Mutating an antibody Fv against a bacterial HTH HARE-type domain

The target was a bacterial HTH HARE-type domain-containing protein: MENQQEIILKTLEILLEIQLSSVKKALGKDVSKSNIIRRKSVKRKSMIEYCVQILTGEQGPLHVDKLVNILEERFGRVTDRDPLSSALAKKAKQGLLVRRVSPAMFEILS

The starting Fv, with VH and VL each numbered sequentially, was: VH: QVQLQQSGTELKKPGASVKISCKATGYTFTKHAIEWIKQRPGHGLEWIGEILIRSGYTNYNENFKGKATFTANTSSNTVYMQLSSLTSEDSAVYYCARYQNGAPAAYWGQGTLVTVSA VL: DIVMTQSQKFMSTSVGDRVSVTCKASQNVNDFLAWYQEKPGQSPKTLIYSASNRYSGVPDRFTGSASGTDFTLTITNVQSEDLAEYFCQQYLSLPFTFGGGTKLEIK

Modelled complex:
């Protein structure tokens, strides 16, 4: 319970930081942290964010091919297998968000 | 224009089965999952499950495993849900629905009333 | 399963008022939360997804917000056509689950 809650919070922190960076770039100016925190809105989700949703909702690891299919058919996010697998493997190597169970098999980090 | 057209009202006896259709138009059928939702009077909404059309993957709510079965016919752009071994608890309006850009159930069919009575 | 609780089954309000419909998740669903409107005799319609994103064509008087596992749909400047039942849904964890609904009456 506590380990799952901490992973969810760390996942949220990373996702918020990614979204903050995107907002700052889109505005073309330095946007203060407090302004973004006050809004508390996440308008668009990243590919990785959706992968976290999929893996959190599943019990057990998923093959990256299934992730690609669910991303497109559930969330309308089109990606190629190899870039997605590489991105997830990089996160897993960093100990962030997901764990690589075997080649092309990922699960939520617990 | 996205449209989900469901088959008409069904009157069934206990123990029978029923197959509800959901014909999709206005988009590329194989690119979007279809989900099914049950609504009984006074009981709100219950997610039955989803079918991913291109891949063929299905996810069922545990309460409906053995009760509901999803299939799709890509030649007719139609998804089907079969309900087996009908009881009075299966009397409900059933909706098919589709995701849009990360929003669940962004498009809804008109609903299909199934009535199970002796 | 994640239980979604809408503690108020009925609410009454008047045209021009502000009203808030609440929904509580039994565990963290992040922002994977949607709101639906079901008017009498019609299929449900999506109002909000991702806790706070208005779906296309939804008037800006509908606003979604979140605090932890507590979610709120706020309707400002209530109109007579807002007479409906409102449902929340979590879509983080399978099976996706709905709240019991809140019927809004307009006086």
């Amino acid at each position: 319970m506590e380990n799952q809650q901490e992973i969810i919070l760390k996942t949220l922190e990373i996702l918020l930081e990614i979204q903050l960076s995107s907002v700052k770039k889109a505005l073309g100016k330095d946007v203060s942290k407090s302004n973004i925190i006050r809004r508390k809105s996440v308008k668009r989700k990243s590919m990785i964010e959706y992968c976290v949703q999929i893996l959190t909702g599943e019990q057990g690891p998923l093959h990256v091919d299934k992730l690609v299919n669910i991303l497109e058919e559930r969330f309308g996010r089109v990606t190629d297998r190899d870039p997605l697998s590489s991105a997830l493997a990089k996160k897993a190597k960093q100990g962030l968000l997901v764990r690589r169970v075997s080649p092309a098999m990922f699960e939520i980090l617990s | 224009q996205v449209q989900l057209q469901q088959s008409g009202t069904e009157l069934k006896k206990p123990g029978a089965s029923v197959k509800i259709s959901c014909k999709a138009t206005g988009y590329t059928f194989t690119k979007h999952a279809i989900e099914w939702i049950k609504q009984r009077p006074g009981h709100g909404l219950e997610w039955i499950g989803e079918i991913l059309i291109r891949s063929g993957y299905t996810n069922y709510n545990e309460n409906f495993k053995g009760k509901a079965t999803f299939t799709a016919n890509t030649s007719s752009n139609t998804v089907y849900m079969q309900l087996s071994s009908l009881t009075s608890e299966d009397s409900a309006v059933y909706y098919c629905a589709r995701y849009q850009n990360g929003a669940p159930a962004a498009y809804w069919g008109q609903g299909t009333l199934v009535t199970v009575s002796a | 399963d994640i239980v979604m609780t809408q503690s108020q089954k009925f609410m009454s309000t008047s045209v021009g008022d502000r009203v808030s419909v609440t929904c509580k998740a039994s565990q963290n669903v992040n922002d994977f939360l949607a709101w639906y409107q079901e008017k009498p005799g019609q299929s449900p319609k999506t109002l909000i997804y991702s806790a706070s994103n208005r779906y296309s064509g939804v008037p800006d008087r509908f606003t979604g917000s979140a605090s932890g596992t507590d979610f709120t749909l706020t309707i400002t400047n209530v109109q007579s056509e807002d007479l409906a039942e409102y449902f929340c849904q979590q879509y983080l964890s399978l099976p996706f689950t709905f709240g019991g609904g809140t019927k809004l009456e307009i006086k």

All structures and effects on binding described here were computed, and none was measured.

The first mutant combined VH Ile53→Leu, VH Tyr99→Asp, VL Asp31→Asn and VL Phe96→Ile, and it underperformed the starting Fv in silico by a wide margin. It could not be placed reliably on the target. In the parent, VH Tyr99 had packed against target Arg74, VL Asp31 had formed a salt bridge with target Lys45, and the VH Ile53 backbone had hydrogen-bonded to target Glu73. VL Phe96 had only grazed the target. Losing an aromatic surface and a charge pair together may have been costly, but no single mutation could be blamed.

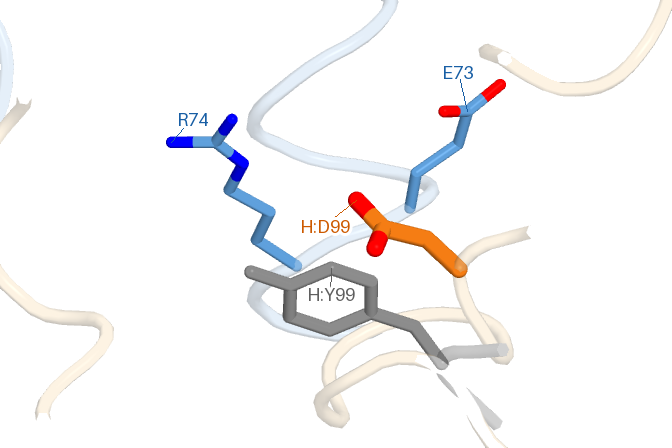
VH Tyr99→Asp near target Glu73 and Arg74, with the old side chain in gray, the new one in orange and target residues in blue. In every panel, a dashed line is a polar contact in that particular model; the text follows the consensus of the predictions, so the two can differ.

VH Tyr99→Trp, made alone, outperformed the starting Fv in silico and became the parent. This CDR-H3 position still packed against target Arg74, and the broader indole ring may have covered the arginine better. The gain came even though VH Gly102 lost a backbone hydrogen bond to target Phe75 and VL Phe32 stopped packing on target Tyr50.

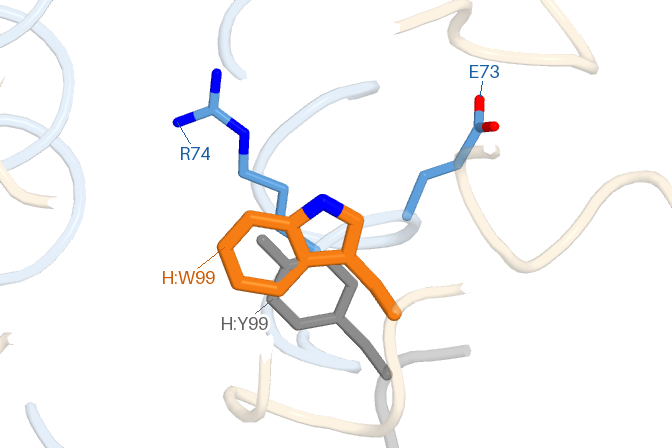
VH Tyr99→Trp beside target Glu73 and Arg74.

With VH Leu52→Met, VH Asn59→Tyr, VH Trp99→Tyr and VL Leu94→Phe, the next mutant was more likely to bind, by the model, and all four mutations were carried forward. In CDR-H2, VH Leu52 had lain against target Asn69, Ile70 and Glu73, whereas methionine lay against Ile70, Glu73 and Arg74. VH Tyr59 gave up the asparagine's hydrogen bond to target Lys66, instead packing on and hydrogen-bonding to target Glu58. The restored VH Tyr99 touched target Arg74 and Phe75, and VL position 94 moved from target Glu58 to Gly57 and Arg74. Target Arg74 was thus flanked by sulfur-bearing and aromatic side chains, which suit its flat guanidinium group, although the credit belonged to the set.

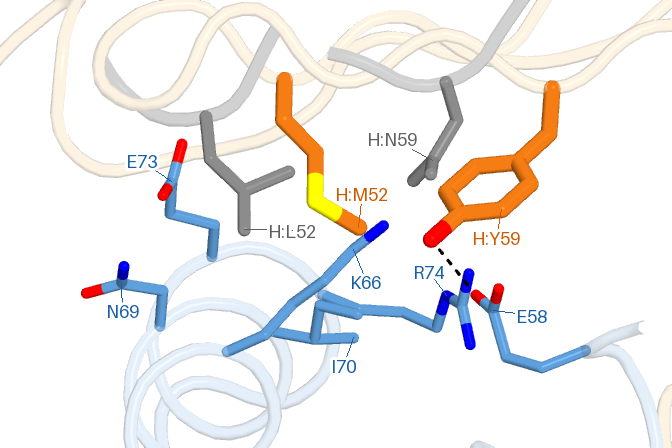
VH Leu52→Met and Asn59→Tyr with target Glu58, Lys66, Asn69, Ile70, Glu73 and Arg74.

A mutant carrying VH Tyr57→Asp, VH Gly102→Val and VL Asp31→Tyr was far less likely to bind, by the model, and was discarded. No dependable complex emerged. VH Tyr57 had rested on target Lys66 and Ile70, a surface that a short, charged aspartate would be expected to cover poorly. However, the mutant also removed the salt bridge from VL Asp31 to target Lys45 and put a branched side chain at VH 102, near target Tyr50 and Phe75, so the cause stayed open.

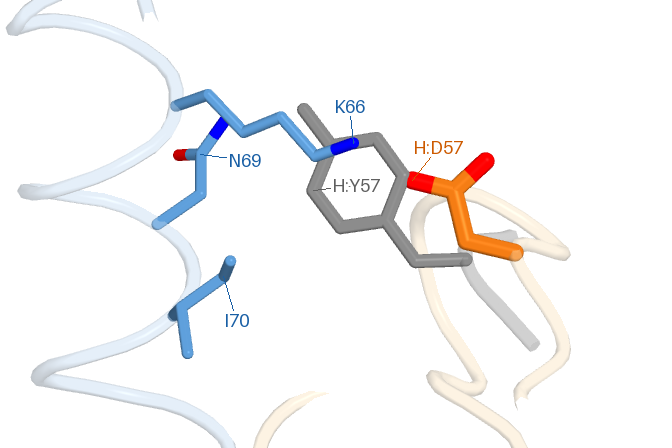
VH Tyr57→Asp, overlaid on the parent's pose, with target Lys66, Asn69 and Ile70.

The reversion VH Met52→Leu badly underperformed the parent in silico, so methionine stayed. Leucine still packed on target Ile70 and Glu73 but no longer reached Arg74. The Fv shifted, VH Arg54 lost its hydrogen bond to target Asn69 and its salt bridge to Glu73, and VH Tyr57 came away from target Ile70. Methionine's longer, unbranched chain probably fitted this spot better, at least among the neighbors it now had.

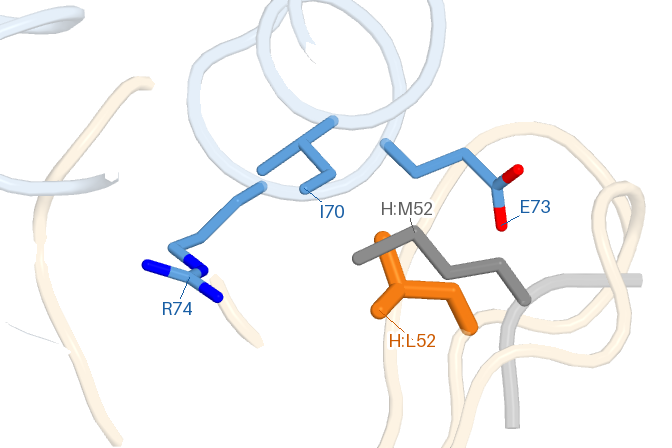
VH Met52→Leu against target Ile70, Glu73 and Arg74.

Together, VH Met52→Ala, VH Ser55→Lys, VH Tyr99→Val and VL Ser52→Val made binding much less likely, by the model, and none was kept. VH Ala52 only brushed the target, and VH Val99 retained target Arg74 but lost Phe75. VH Lys55 leaned on target Asn69 and lacked the serine's hydrogen bonds to Glu73, so a positive charge near that glutamate yielded no salt bridge. VL position 52 had no lasting contact either way. The Fv again shifted, consistent with less packing around target Arg74 and weaker anchoring at Glu73.

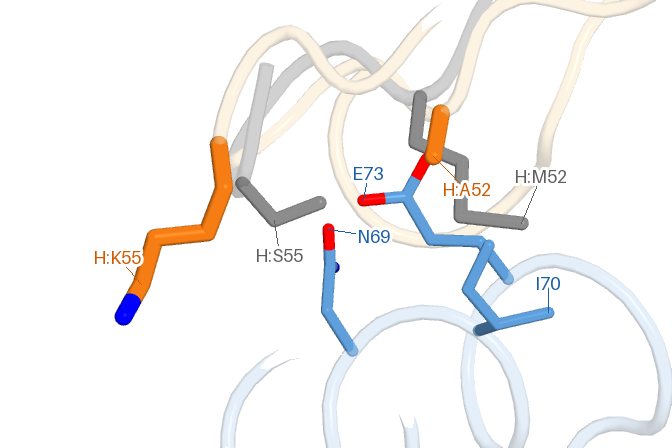
VH Met52→Ala and Ser55→Lys with target Asn69, Ile70 and Glu73, the parent overlaid on the mutant's pose.

VH Tyr57→Phe, VL Ser93→Arg and VL Phe94→Tyr gave a mutant that underperformed severely in silico and was set aside. VH Phe57 kept target Lys66 but lost Ile70. VL Arg93 reached further than serine, hydrogen-bonding to the target Thr56 backbone and packing on Gly57 and Gln59. VL Tyr94 packed on target Glu58 and hydrogen-bonded to Arg74, where phenylalanine had packed on Gly57 and Arg74. Meanwhile the Fv moved, VH Met52 left target Arg74, and VH Arg54 lost its salt bridge to target Glu73. The new polar contacts apparently did not pay for those displaced.

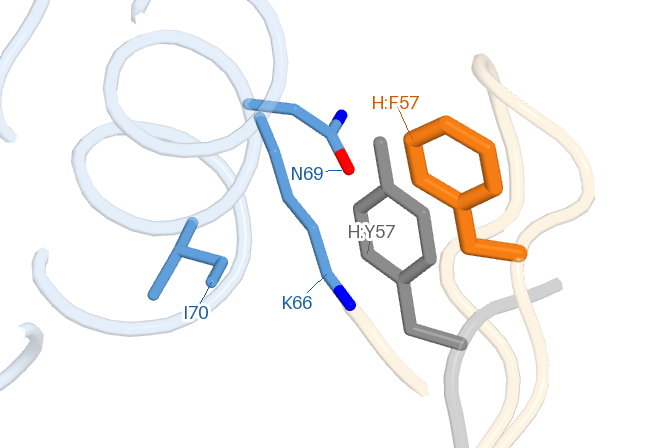
VH Tyr57→Phe near target Lys66, Asn69 and Ile70.

VL Leu92→Tyr was less likely to bind than the parent, by the model, and was not retained. In CDR-L3, leucine had packed on target Gln53 and Thr56, on one face of a helix, while tyrosine packed only on Thr56. VH Gly102 regained a backbone hydrogen bond to target Phe75, but VH Arg54 lost its salt bridge to target Glu73. In this setting the ring seemed to sit less well on the helix.

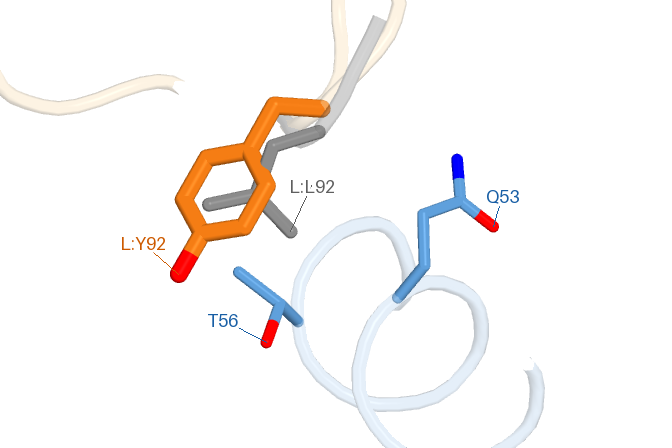
VL Leu92→Tyr beside target Gln53 and Thr56.

VL Leu92→Thr also underperformed in silico, leaving leucine in place. Threonine merely skimmed target Gln53, Thr56 and Gly57, and the salt bridge from VL Asp31 to target Lys45 disappeared. The side chain was probably too short to replace leucine's packing.

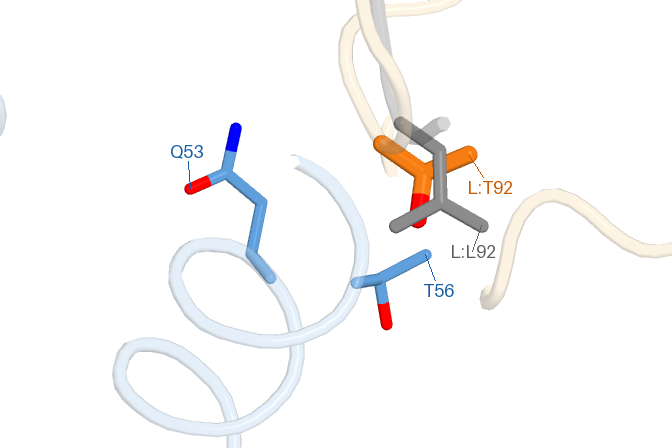
VL Leu92→Thr beside target Gln53 and Thr56.

VH Gly102→Glu performed about level with the parent in silico and was not adopted. Glycine had hardly met the target, whereas glutamate packed on target Tyr50 and Arg77, hydrogen-bonding to the first and forming a salt bridge with the second. The VL Asn30 backbone also gained a hydrogen bond to target Lys45. Against this, VL Asp31 lost its salt bridge to that lysine and VH Arg54 lost its hydrogen bond to target Asn69, so gains and losses may have cancelled.

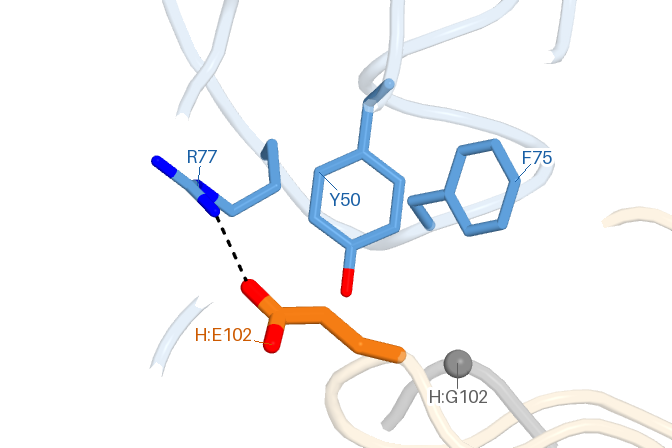
VH Gly102→Glu with target Tyr50, Phe75 and Arg77.

The combination of VH Gly102→Glu, VL Leu92→Tyr and VL Phe96→Tyr outperformed the parent in silico and replaced it. VH Glu102 now paired with both target Arg44 and Arg77 while packing on Tyr50. VL Tyr92 lay along target Val52, Gln53 and Thr56, and its backbone hydrogen-bonded to Thr56. VL Tyr96 hydrogen-bonded to target Gln53, which phenylalanine had only grazed. The salt bridge from VL Asp31 to target Lys45 was again lost. Since neither of the first two mutations had helped alone, the new hydroxyl at VL 96 may have settled CDR-L3 and let them work. It was never tested separately, so this remained an inference.

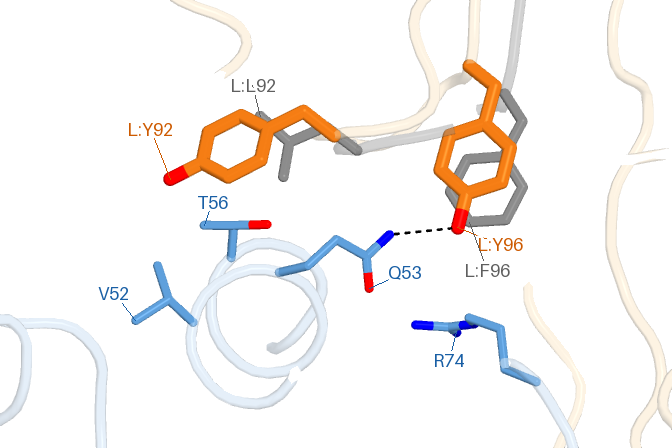
VL Leu92→Tyr and Phe96→Tyr with target Val52, Gln53, Thr56 and Arg74.

VH Ala105→Leu left binding about as likely as before, by the model, and the parent was kept. Neither side chain at this CDR-H3 position held a contact with the target. The VH Ile53 backbone lost its hydrogen bond to target Glu73, at no evident cost.

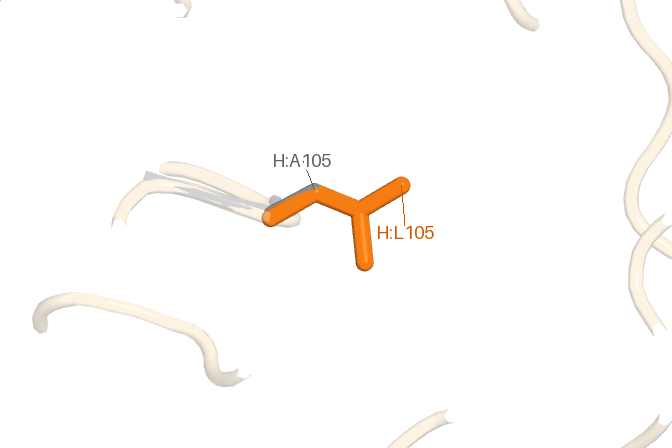
VH Ala105→Leu, with no target residue close enough to show.

VH Gln100→His roughly matched the parent in silico and was not taken up. Although it adjoined VH Tyr99, this position made no persistent target contact as either residue, which probably explained its tolerance.

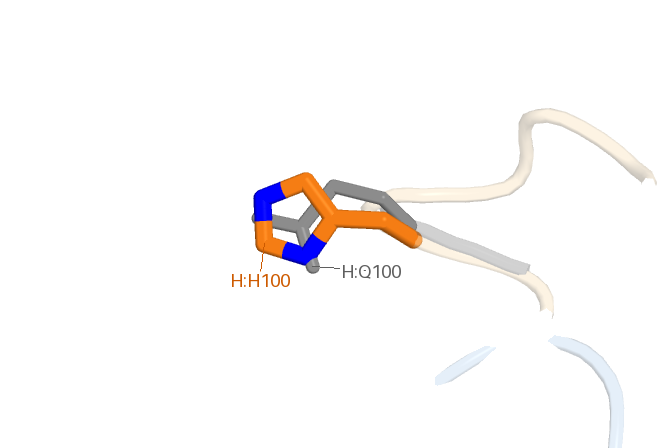
VH Gln100→His, with no target residue within drawing range.

For VL Tyr55→Phe, the model saw little change in the likelihood of binding, and tyrosine stayed. This CDR-L2 residue did not engage the target with or without its hydroxyl.

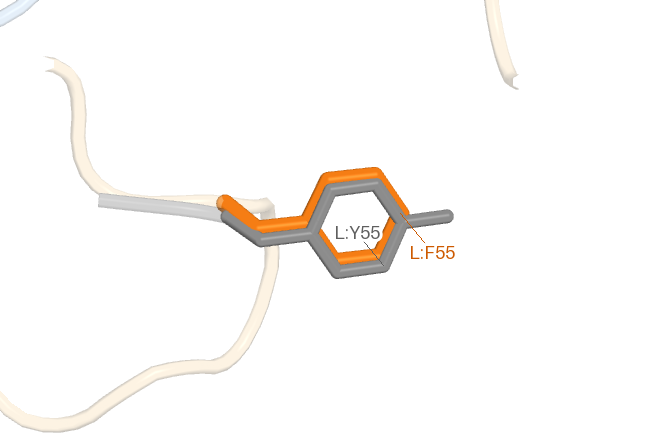
VL Tyr55→Phe, with no target residue near enough to appear.

VL Asp31→Tyr underperformed in silico and was dropped. In this parent, the CDR-L1 aspartate only lightly touched target Lys45, and the tyrosine made a backbone hydrogen bond to it. The hydrogen bond to target Asn69 passed from VH Tyr57 to VH Arg54. These contacts did not clearly explain the decline, though a negative charge near the target's basic loop may have helped even without a salt bridge.

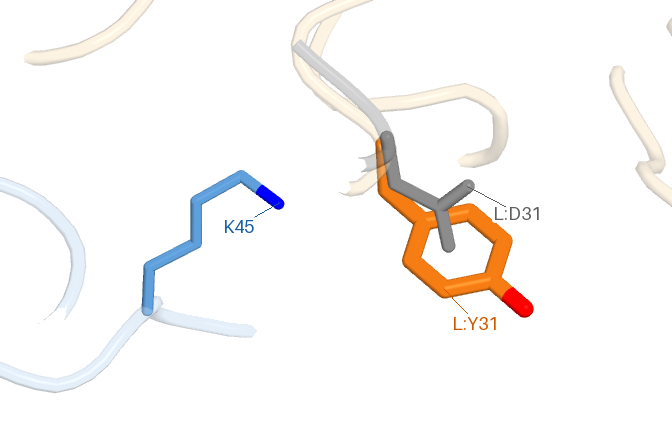
VL Asp31→Tyr beside target Lys45.

VH Ala33→Glu, Glu50→Gln, Met52→Trp and Tyr59→Asn, made together, left the Fv far less likely to bind, by the model, and were discarded. No trustworthy placement was found. In the parent, the VH Ala33 backbone had hydrogen-bonded to target Glu73, VH Glu50 had paired with target Arg74, VH Met52 had packed on both, and VH Tyr59 had held target Glu58. The mutant put an acid near an acid, removed a charge partner, added bulk at a close-fitting site and shortened a contacting side chain. Any of these might have contributed.

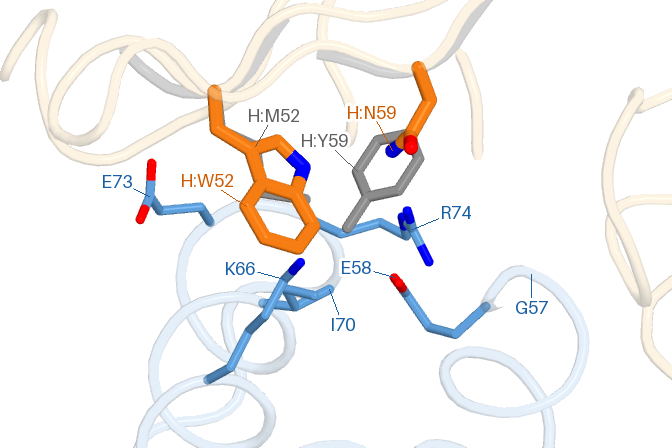
VH Met52→Trp and Tyr59→Asn, overlaid on the parent's pose, with target Gly57, Glu58, Lys66, Ile70, Glu73 and Arg74.

VL Tyr96→Arg underperformed by a large margin in silico, so tyrosine remained. The hydrogen bond to target Gln53 vanished, and the new positive charge sat close to target Arg74. VL Tyr92 also lost its backbone hydrogen bond to target Thr56. Repulsion between the arginines probably unsettled CDR-L3.

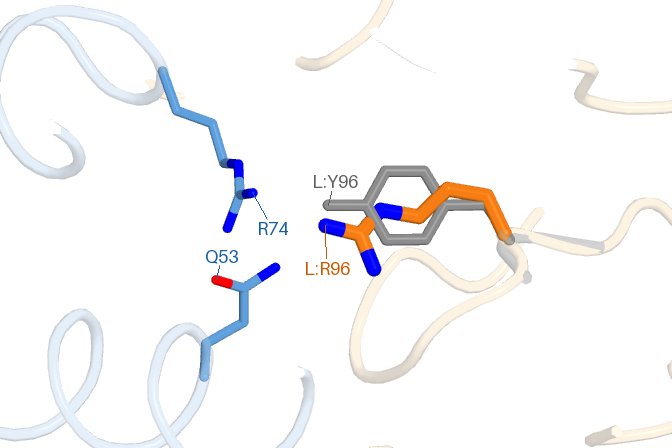
VL Tyr96→Arg with target Gln53 and Arg74, the parent overlaid on the mutant's pose.

With VH Tyr59→Asp, binding was much less likely, by the model, and the parent stood. Aspartate gained a salt bridge to target Arg74, but it replaced the tyrosine's packing and hydrogen bond at target Glu58 with a nearby like charge. Hydrogen bonds from VH Tyr57 to target Asn69 and from VL Tyr92 to target Thr56 also disappeared. The added salt bridge seemingly could not offset the repulsion and lost contacts.

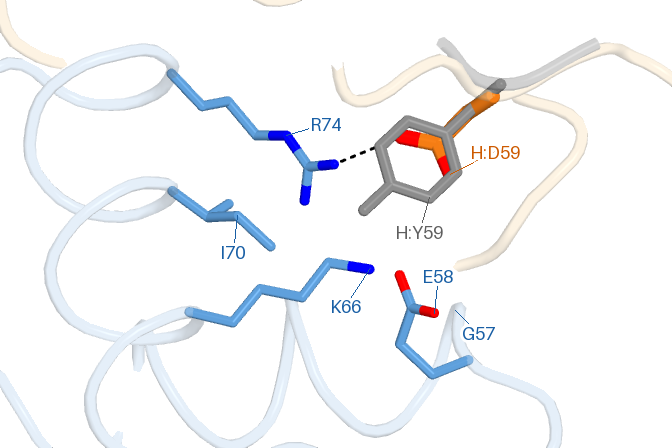
VH Tyr59→Asp with target Gly57, Glu58, Lys66, Ile70 and Arg74.

The best design overall carried VH Leu52→Met, Asn59→Tyr and Gly102→Glu with VL Leu92→Tyr, Leu94→Phe and Phe96→Tyr. It far outperformed the starting Fv in silico, and its interface was predicted with confidence.

Its sequence was: VH: QVQLQQSGTELKKPGASVKISCKATGYTFTKHAIEWIKQRPGHGLEWIGEIMIRSGYTYYNENFKGKATFTANTSSNTVYMQLSSLTSEDSAVYYCARYQNEAPAAYWGQGTLVTVSA VL: DIVMTQSQKFMSTSVGDRVSVTCKASQNVNDFLAWYQEKPGQSPKTLIYSASNRYSGVPDRFTGSASGTDFTLTITNVQSEDLAEYFCQQYYSFPYTFGGGTKLEIK

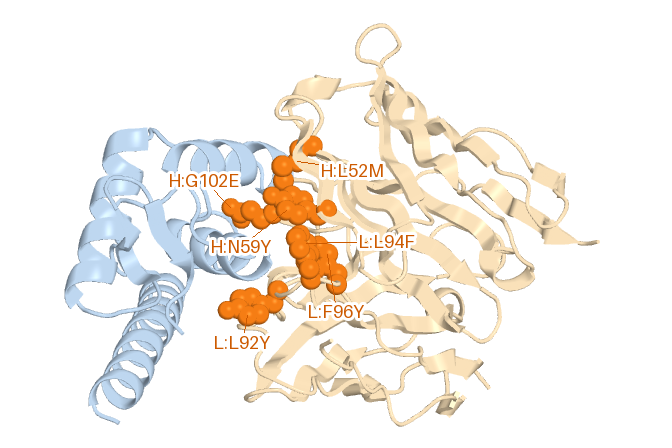
The whole final complex, with the target in pale blue, the Fv in pale orange and side chains that differ from the start as orange spheres.

The predictions favored a binder built around target Glu73 and Arg74. Glu73 took hydrogen bonds from the backbone of VH Ala33 and CDR-H2 and from VH Ser55, along with a salt bridge from VH Arg54, which also reached target Glu72. Target Arg74 was served by an acid at VH 50, a flexible methionine at VH 52 and an aromatic ring at VH 99. Tyrosines at VH 57 and 59 extended the interface over target Lys66, Asn69, Ile70 and Glu58.

On the other target helix, from Tyr50 to Gly57, the model preferred aromatic cover from VL Phe32, Tyr92 and Phe94, with a hydrogen bond from VL Tyr96 to target Gln53. A glutamate at VH 102 matched target Arg44 and Arg77, but it and VL Tyr92 paid off only in the combination that included VL Tyr96. The predictions argued against a positive charge at VL 96 beside target Arg74, a negative charge at VH 59 beside target Glu58, shorter side chains at VH 52 or VL 92, and tyrosine in place of VL Asp31. Mutations away from the target, at VH 100, VH 105 and VL 55, offered no predicted gain.